Mutating a nanobody against urease subunit beta

The target was urease subunit beta: MTVGAYYLYGDEPIEINAGRAKASVTVSNTGDRAIQVGSHYHFFEANRALDFDRNATLGKHLDIPAGTSVRFEPGATREVELTAYAGHQRLVGFSNLTDGGITAEDTRTRALARAVERGFKGARKEGEN

The starting binder was this nanobody, numbered sequentially along its chain: QVQLVESGGGLVQPGGSLRLSCAASGFTFDDYAMNWVRQPPGKGLEWVSGIGFLVPIPTYADSVEGRFTIIRDNDKKMVYLQMTSLKTEDTAVYYCARESEYVSSGNIEGLDVEGQGTQVTVSS

The two are predicted to dock like this:
Amino acid sequence: MTVGAYYLYGDEPIEINAGRAKASVTVSNTGDRAIQVGSHYHFFEANRALDFDRNATLGKHLDIPAGTSVRFEPGATREVELTAYAGHQRLVGFSNLTDGGITAEDTRTRALARAVERGFKGARKEGEN
Amino acid sequence: QVQLVESGGGLVQPGGSLRLSCAASGFTFDDYAMNWVRQPPGKGLEWVSGIGFLVPIPTYADSVEGRFTIIRDNDKKMVYLQMTSLKTEDTAVYYCARESEYVSSGNIEGLDVEGQGTQVTVSS
Repeated sequence: MTVGAYYLYGDEPIEINAGRAKASVTVSNTGDRAIQVGSHYHFFEANRALDFDRNATLGKHLDIPAGTSVRFEPGATREVELTAYAGHQRLVGFSNLTDGGITAEDTRTRALARAVERGFKGARKEGEN
Repeated sequence: QVQLVESGGGLVQPGGSLRLSCAASGFTFDDYAMNWVRQPPGKGLEWVSGIGFLVPIPTYADSVEGRFTIIRDNDKKMVYLQMTSLKTEDTAVYYCARESEYVSSGNIEGLDVEGQGTQVTVSS
């Protein structure tokens, strides 16, 4: 199993995936308003009405020129290319700063569960289809 | 109404450190990515750092990576920017910005800049 791509600022050692990871996902805007996602935005957290394989986008952003964006019109479906954050191909544990003991796998599991709980389309709990 | 109040700026020598604070109110803080942007003298706004809300993954502009740390505290509704190894080119007014509801960007286009900002001056 490949360990995730990102973790929090310098309080813990950095785990780096080999090379820069890329992914391609097909995104459908299920909402009734246009949604625009910029080049640096963490794609996993894009508007919940966007439906895509959200799990595959953890730690990634759009692979497009800096300062540009992709617009998803209502009802549109389009494929986008994503890349891991430069220099930060690591999994990040945010409650590690206050709660201790959280692994990169625990951080991913918690992020996925939270996305499902809050209705982010295309998110699945760890280990689910 | 959305309010973002920046503080913690000041005059510092090159190589120095500062911690900026942003107090947020008027919206559900936990549901938004938060960012720092800056405006150097005579220039436009420049994105500095962002932090997510589902997984608070910090992200940084290349020019500040390794020197700045963004932190959020959802209980206090605060965002911080810990700056170290400051350079003269870091001189700017720094603003805290909430991610727009329908434009999600690590760049200026999608950011609601609401506050008055806080001045950081790095000078020998």

All structures and effects on binding were computed, not measured.

The first candidate was L54A+E101N, and the bottom line was far poorer predicted binding. The binder's Leu54 had nestled among target Phe44, Glu45, Arg114, Ala115 and Phe120, while its Glu101 backbone hydrogen-bonded to target Asn47. The mutant could not be placed reliably. Alanine probably underfilled that largely hydrophobic pocket, though E101N may have contributed. The starting design remained the running best.

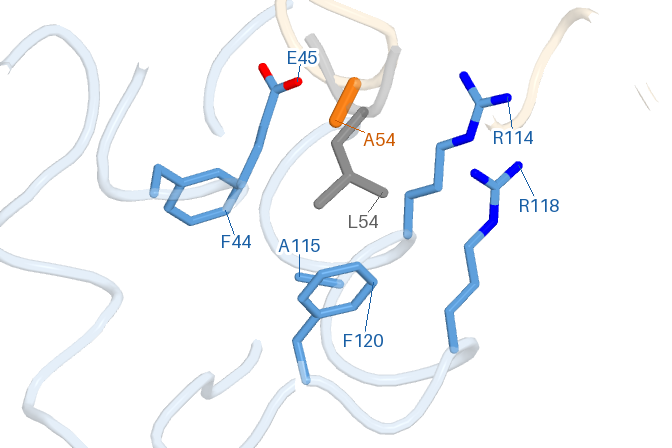
L54A is shown with the old side chain gray, the new one orange, and target residues including Phe44, Glu45 and Phe120 blue. Dashes in these pictures mark polar contacts in a single prediction; the text counts only contacts that most of the models share.

Carrying P56I+Y102E, the binder was predicted to attach about as firmly as before. Its Pro56 had rested against target Phe94, whereas Ile56 found no lasting partner. Its Tyr102 had leaned on target Arg33 and paired backbones with Gln36, whereas Glu102 only grazed the target. Neither original side chain seemed essential in this pose, but the mutations were not kept.

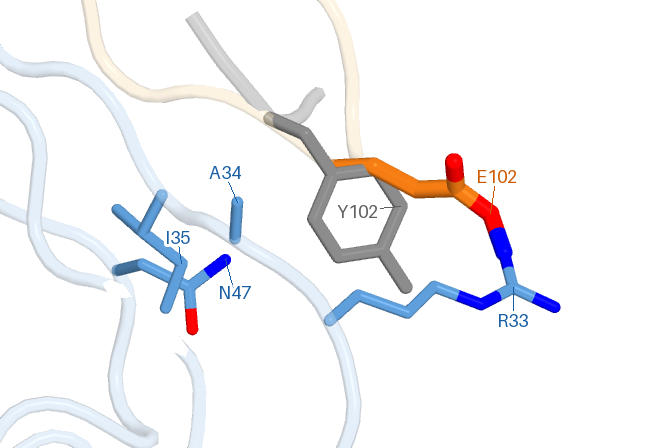
Y102E is shown near target Arg33, Ala34, Ile35 and Asn47.

For D31I+L54V, the computed effect on binding was strongly unfavorable. No dependable pose emerged. Isoleucine could not reproduce the salt bridge from binder Asp31 to target Arg118, and valine, although hydrophobic, has a shorter reach than leucine. Either loss could have been responsible.

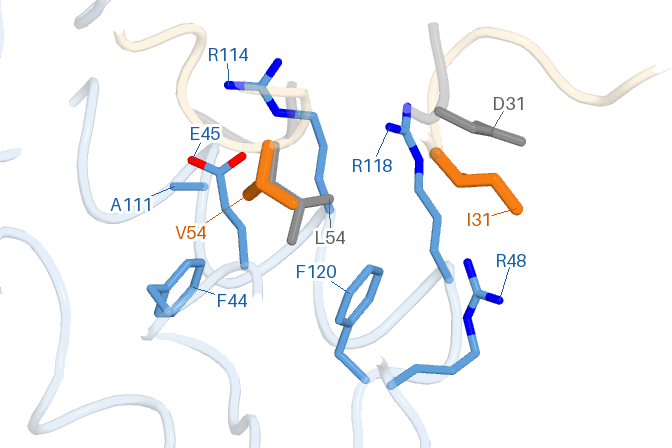
L54V and D31I are shown with target Phe44, Arg48, Arg118 and Phe120.

The verdict on L54A+I57M was poorer predicted binding. In a shifted pose, binder Ala54 made backbone hydrogen bonds to target Glu45 and Arg114 but lacked leucine's contacts with Phe44, Ala115 and Phe120. Binder Met57 retained isoleucine's contact with target His42 and also reached Tyr85 and Gly93, apparently too little to repay the emptied pocket.

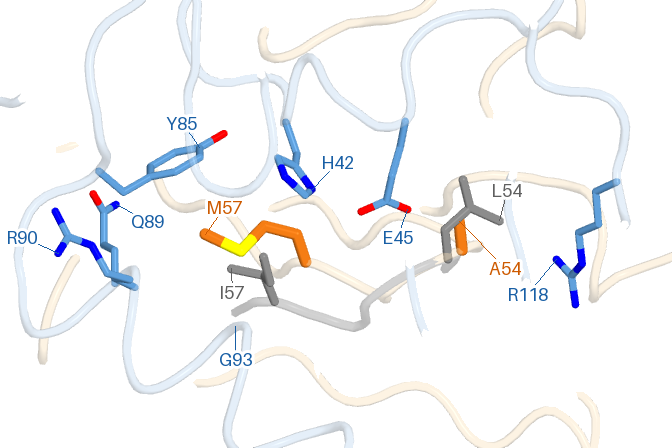
L54A and I57M are shown with target His42, Glu45, Tyr85 and Gly93.

With V55K+G106S, the binder was expected to attach far less firmly. Its Val55 had touched target Phe94 and Ala111, while its Gly106 merely brushed target His40. Placing charged lysine among nonpolar neighbors was a plausible cause, but the mutant's position was too uncertain to confirm this.

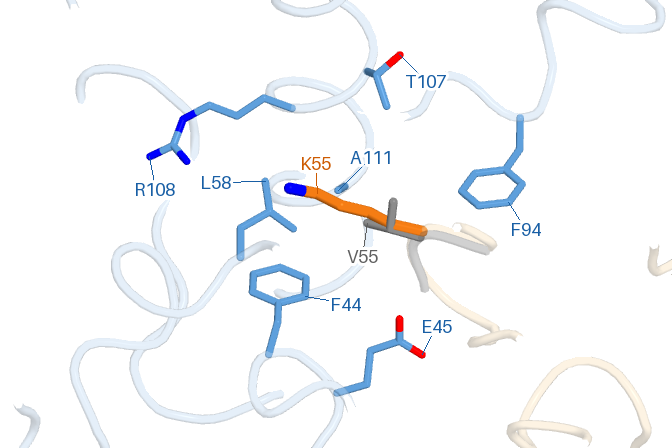
V55K is laid onto the earlier pose, near target Phe44, Phe94 and Ala111.

The modelled effect of A33T+L54R was sharply unfavorable. No convincing complex formed. Binder Ala33 had sat against target Tyr41, where branched threonine may have been crowded, and arginine at binder position 54 would have brought positive charge into a greasy pocket bordered by target Arg114.

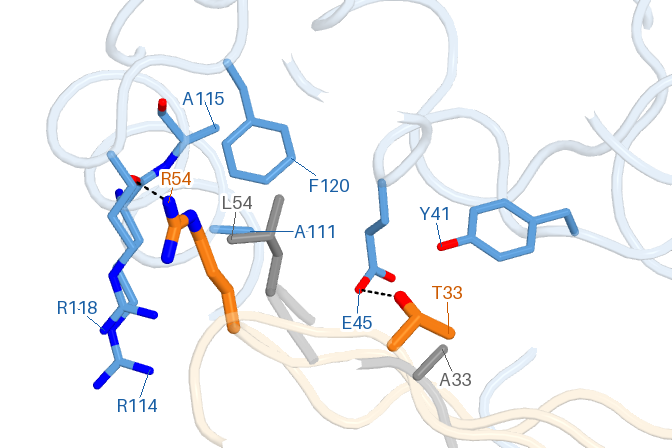
L54R and A33T are shown with target Tyr41, Glu45, Arg114 and Phe120.

For I51W, the upshot was poorer predicted binding. Binder Ile51 had made no consistent target contact, and tryptophan only skimmed target Val3. The pose moved, costing binder Phe53 its packing against target Glu45 and binder Glu101 its bond to target Asn47. Added bulk seemingly disturbed the interface from a distance.

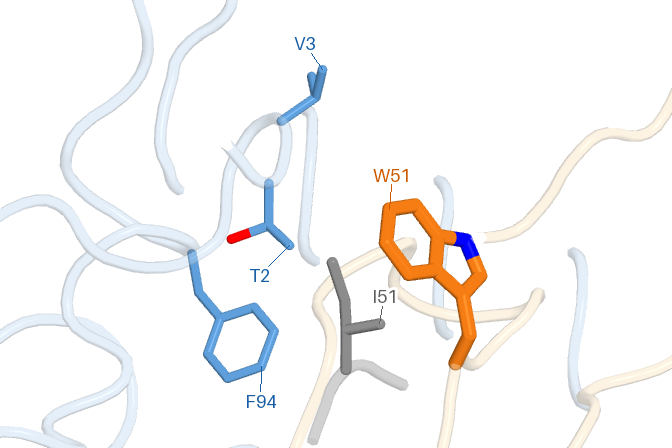
I51W is shown with target Thr2, Val3 and Phe94.

Carrying E101D, the binder was predicted to attach more firmly, and this candidate became the running best. Aspartate, shorter by a methylene group, preserved both the charge and the backbone bond to target Asn47. As the pose shifted, binder Glu99 gained a hydrogen bond to target His40, and binder Val103 settled against target Ala34 and Ile35. Binder Tyr102 and Ser104, however, lost their backbone pairing with the target strand bearing Gln36 and Gly38. The benefit probably came from this resettling, since the mutated residue's own contact was unchanged.

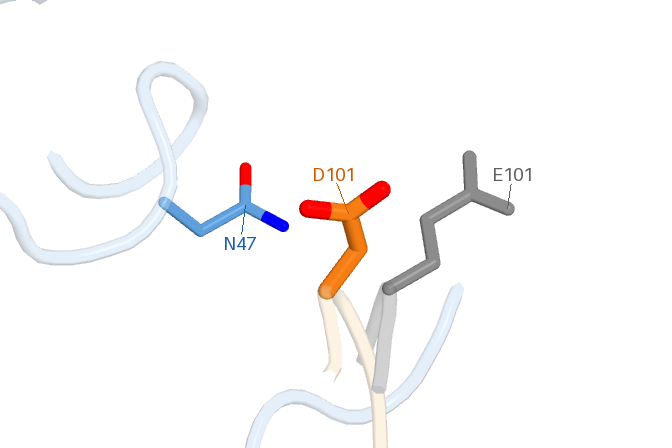
E101D is shown beside target Asn47.

Added to E101D, F53Y+Y102F had a strongly unfavorable computed effect. Binder Tyr53 kept phenylalanine's contact with target Phe120 and backbone bond to Glu45, but lost the Glu45 packing and the Arg114 bond. Binder Phe102 retained target Arg33 but not Ile35 or Asn47, and the altered pose broke the bond from binder Glu99 to target His40. Adding one hydroxyl and removing another was evidently disruptive, though which mattered more was unclear.

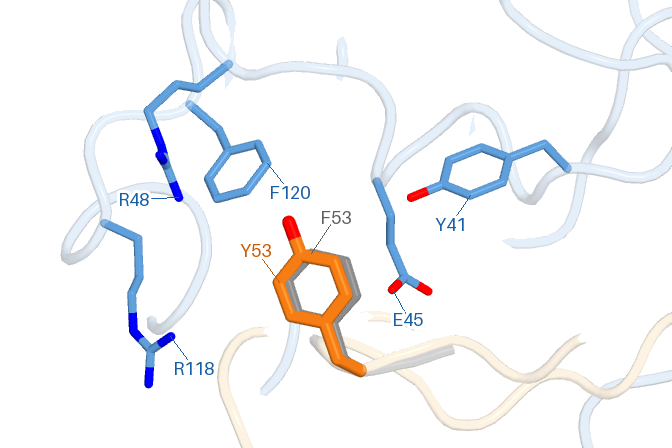
F53Y is shown with target Tyr41, Glu45, Arg48 and Phe120.

The bottom line on L54D+V55K was far poorer predicted binding. The mutant had no trustworthy pose. Charges replaced the hydrophobic side chains that had occupied the target's Phe44 and Phe120 pocket and touched its Ala111. Stripping water from charged groups is costly, which likely worked against both.

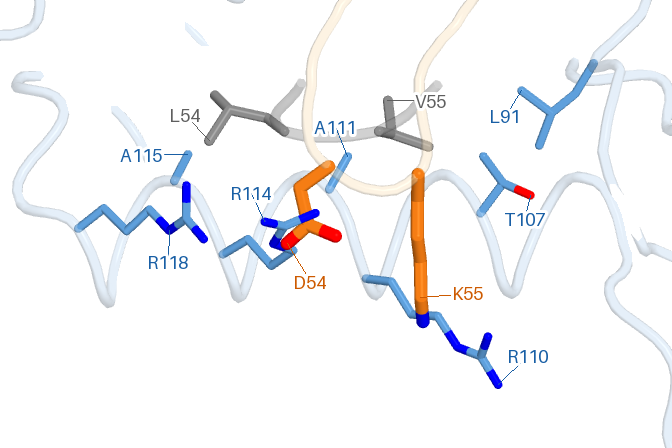
L54D and V55K are laid onto the earlier pose, near target Ala111, Arg114 and Ala115.

With P58E+G106R, the binder was expected to hold more firmly, and both mutations joined E101D in the running best. Binder Pro58 had lain against target Leu91. Glu58 instead formed a salt bridge and a backbone hydrogen bond with target Arg90 and touched Val92, whose backbone now also paired with binder Pro56. Unlike proline, glutamate has a backbone NH to donate, which may have suited this target strand. Binder Arg106, like the glycine before it, had no stable partner, so the contacts pointed to P58E, although it was never tested alone.

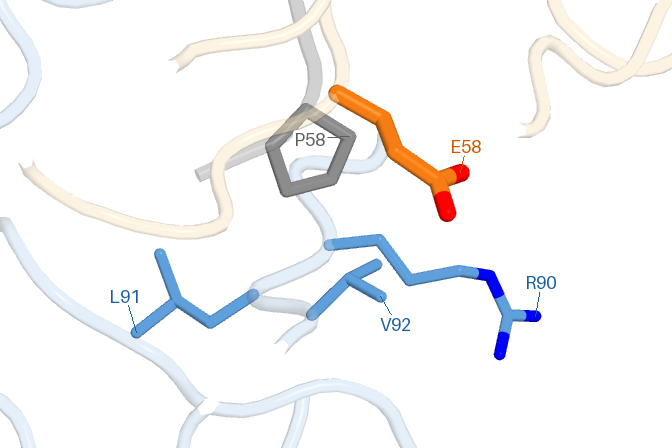
P58E is shown beside target Arg90, Leu91 and Val92.

The predicted effect of L54K+L111F was heavily unfavorable. The binder's placement became uncertain. Lysine presumably put a charge where Leu54 had met the target's aromatic rings, while phenylalanine may have fitted poorly where binder Leu111 had touched target His40.

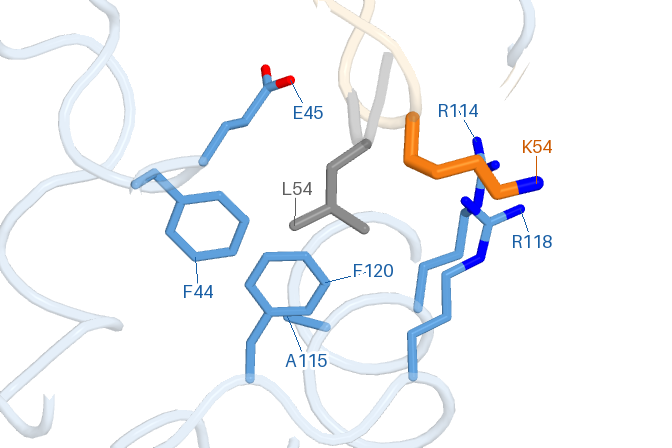
L54K is laid onto the earlier pose, among target Phe44, Glu45, Arg114 and Phe120.

E99F+V103W came down to poorer predicted binding. Binder Phe99 still touched target Tyr41, but its ring could not replace glutamate's hydrogen bond to His40. Binder Trp103 retained valine's contacts with target Ala34, Gln36 and Arg71 while losing Ile35 and the backbone bond to Ala34. The larger rings appeared to sacrifice polar bonds without finding new surface to cover.

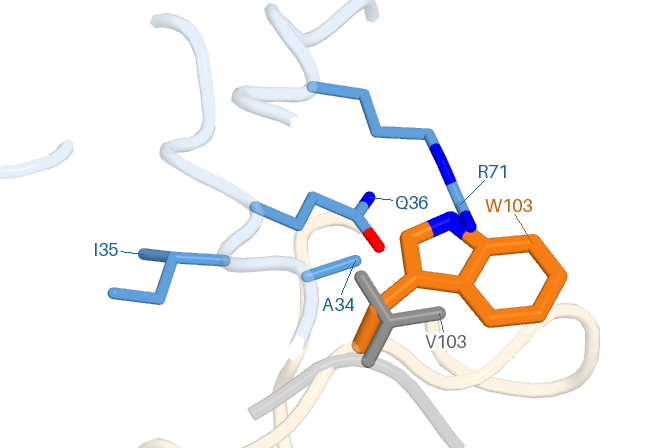
V103W is shown with target Ala34, Ile35, Gln36 and Arg71.

Carrying G52H+V103Q, the binder was predicted to attach much less firmly. Its Gly52 had scarcely reached target Glu45, whereas His52 pressed against Tyr41, His42 and Glu45 and bonded to the His42 backbone. Binder Gln103 lost all of valine's steady contacts, and binder Glu99 traded target His40 for Tyr41 and Asn47. Either the losses outweighed the gains or histidine crowded a tight spot, and the contacts could not distinguish these possibilities.

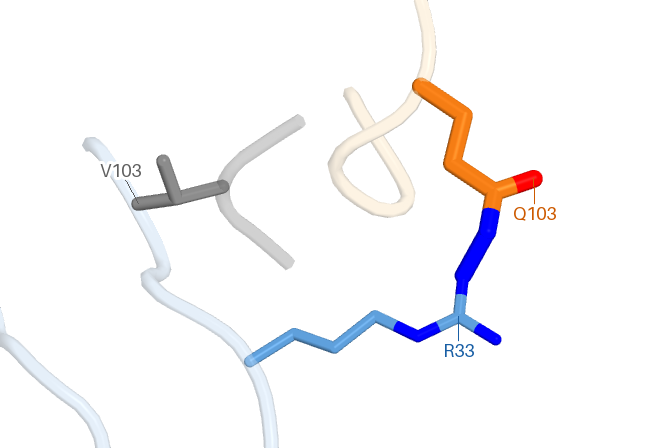
V103Q is shown near target Arg33, with the old binder laid onto the new pose.

For D101P+S104Q, the computed effect was favorable, and both mutations were kept. Binder Pro101 preserved the backbone bond to target Asn47, suggesting that this bond needed no acidic side chain. Where binder Ser104 had been unengaged, Gln104 paired with the backbones of target Gln36 and Gly38, lay against Tyr41, Ala46 and Asn47, and hydrogen-bonded to Tyr41 and the Asn47 backbone. The pose shifted, giving binder Asp31 a salt bridge to target Arg48 and restoring binder Tyr102's pairing with target Gln36, although binder Pro56 lost its bond to target Val92. Glutamine's longer reach and proline's stiffening of the loop may both have helped.

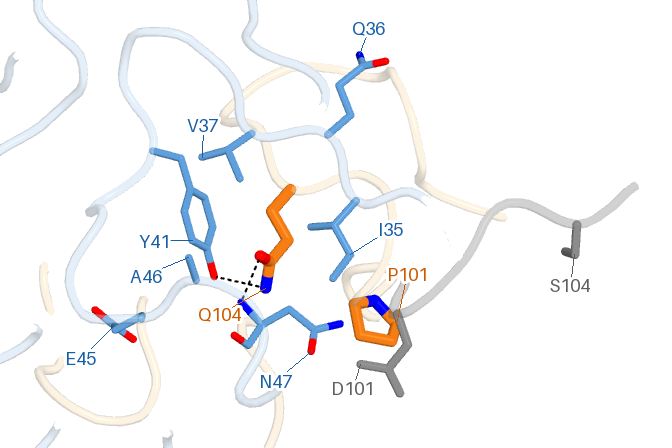
S104Q and D101P are shown near target Gln36, Tyr41, Ala46 and Asn47, with the old binder laid onto the new pose.

The overall best design carried P58E+D101P+S104Q+G106R. Its interface was modelled with confidence, and its predicted binding was far better than that of the starting nanobody.

Its sequence was: QVQLVESGGGLVQPGGSLRLSCAASGFTFDDYAMNWVRQPPGKGLEWVSGIGFLVPIETYADSVEGRFTIIRDNDKKMVYLQMTSLKTEDTAVYYCARESPYVQSRNIEGLDVEGQGTQVTVSS

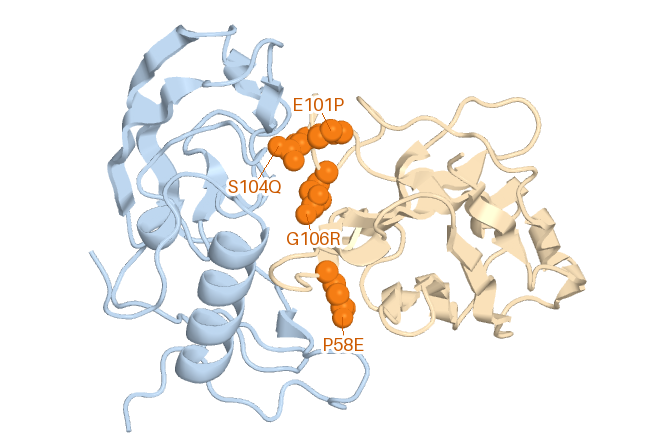
The final complex is shown with the target pale blue, the binder pale orange, and side chains that differ from the start as orange spheres.

Against this target, the predictions favored a hydrophobic anchor, with binder Leu54 in the pocket lined by target Phe44, Ala115 and Phe120, flanked by binder Phe53 and Val55. Every candidate that shortened Leu54 or gave it a charge fared worse, although each carried a second mutation. The best design also had an acidic residue at binder position 31 facing target Arg48 and Arg118, and a hydrogen-bonding glutamate at binder position 99 near target His40 and Tyr41. Glutamate appeared preferable to proline at binder position 58, though only its contact with target Val92 persisted in the final pose.

The predictions also favored a binder loop that paired its backbone with target Gln36 and Gly38, with a compact residue at position 101 beside target Asn47 and glutamine at position 104 reaching target Tyr41. They argued against charges at binder positions 54 and 55, against tryptophan at 51 and, less certainly because the mutations came in pairs, against added bulk at 52, 53, 99 and 103.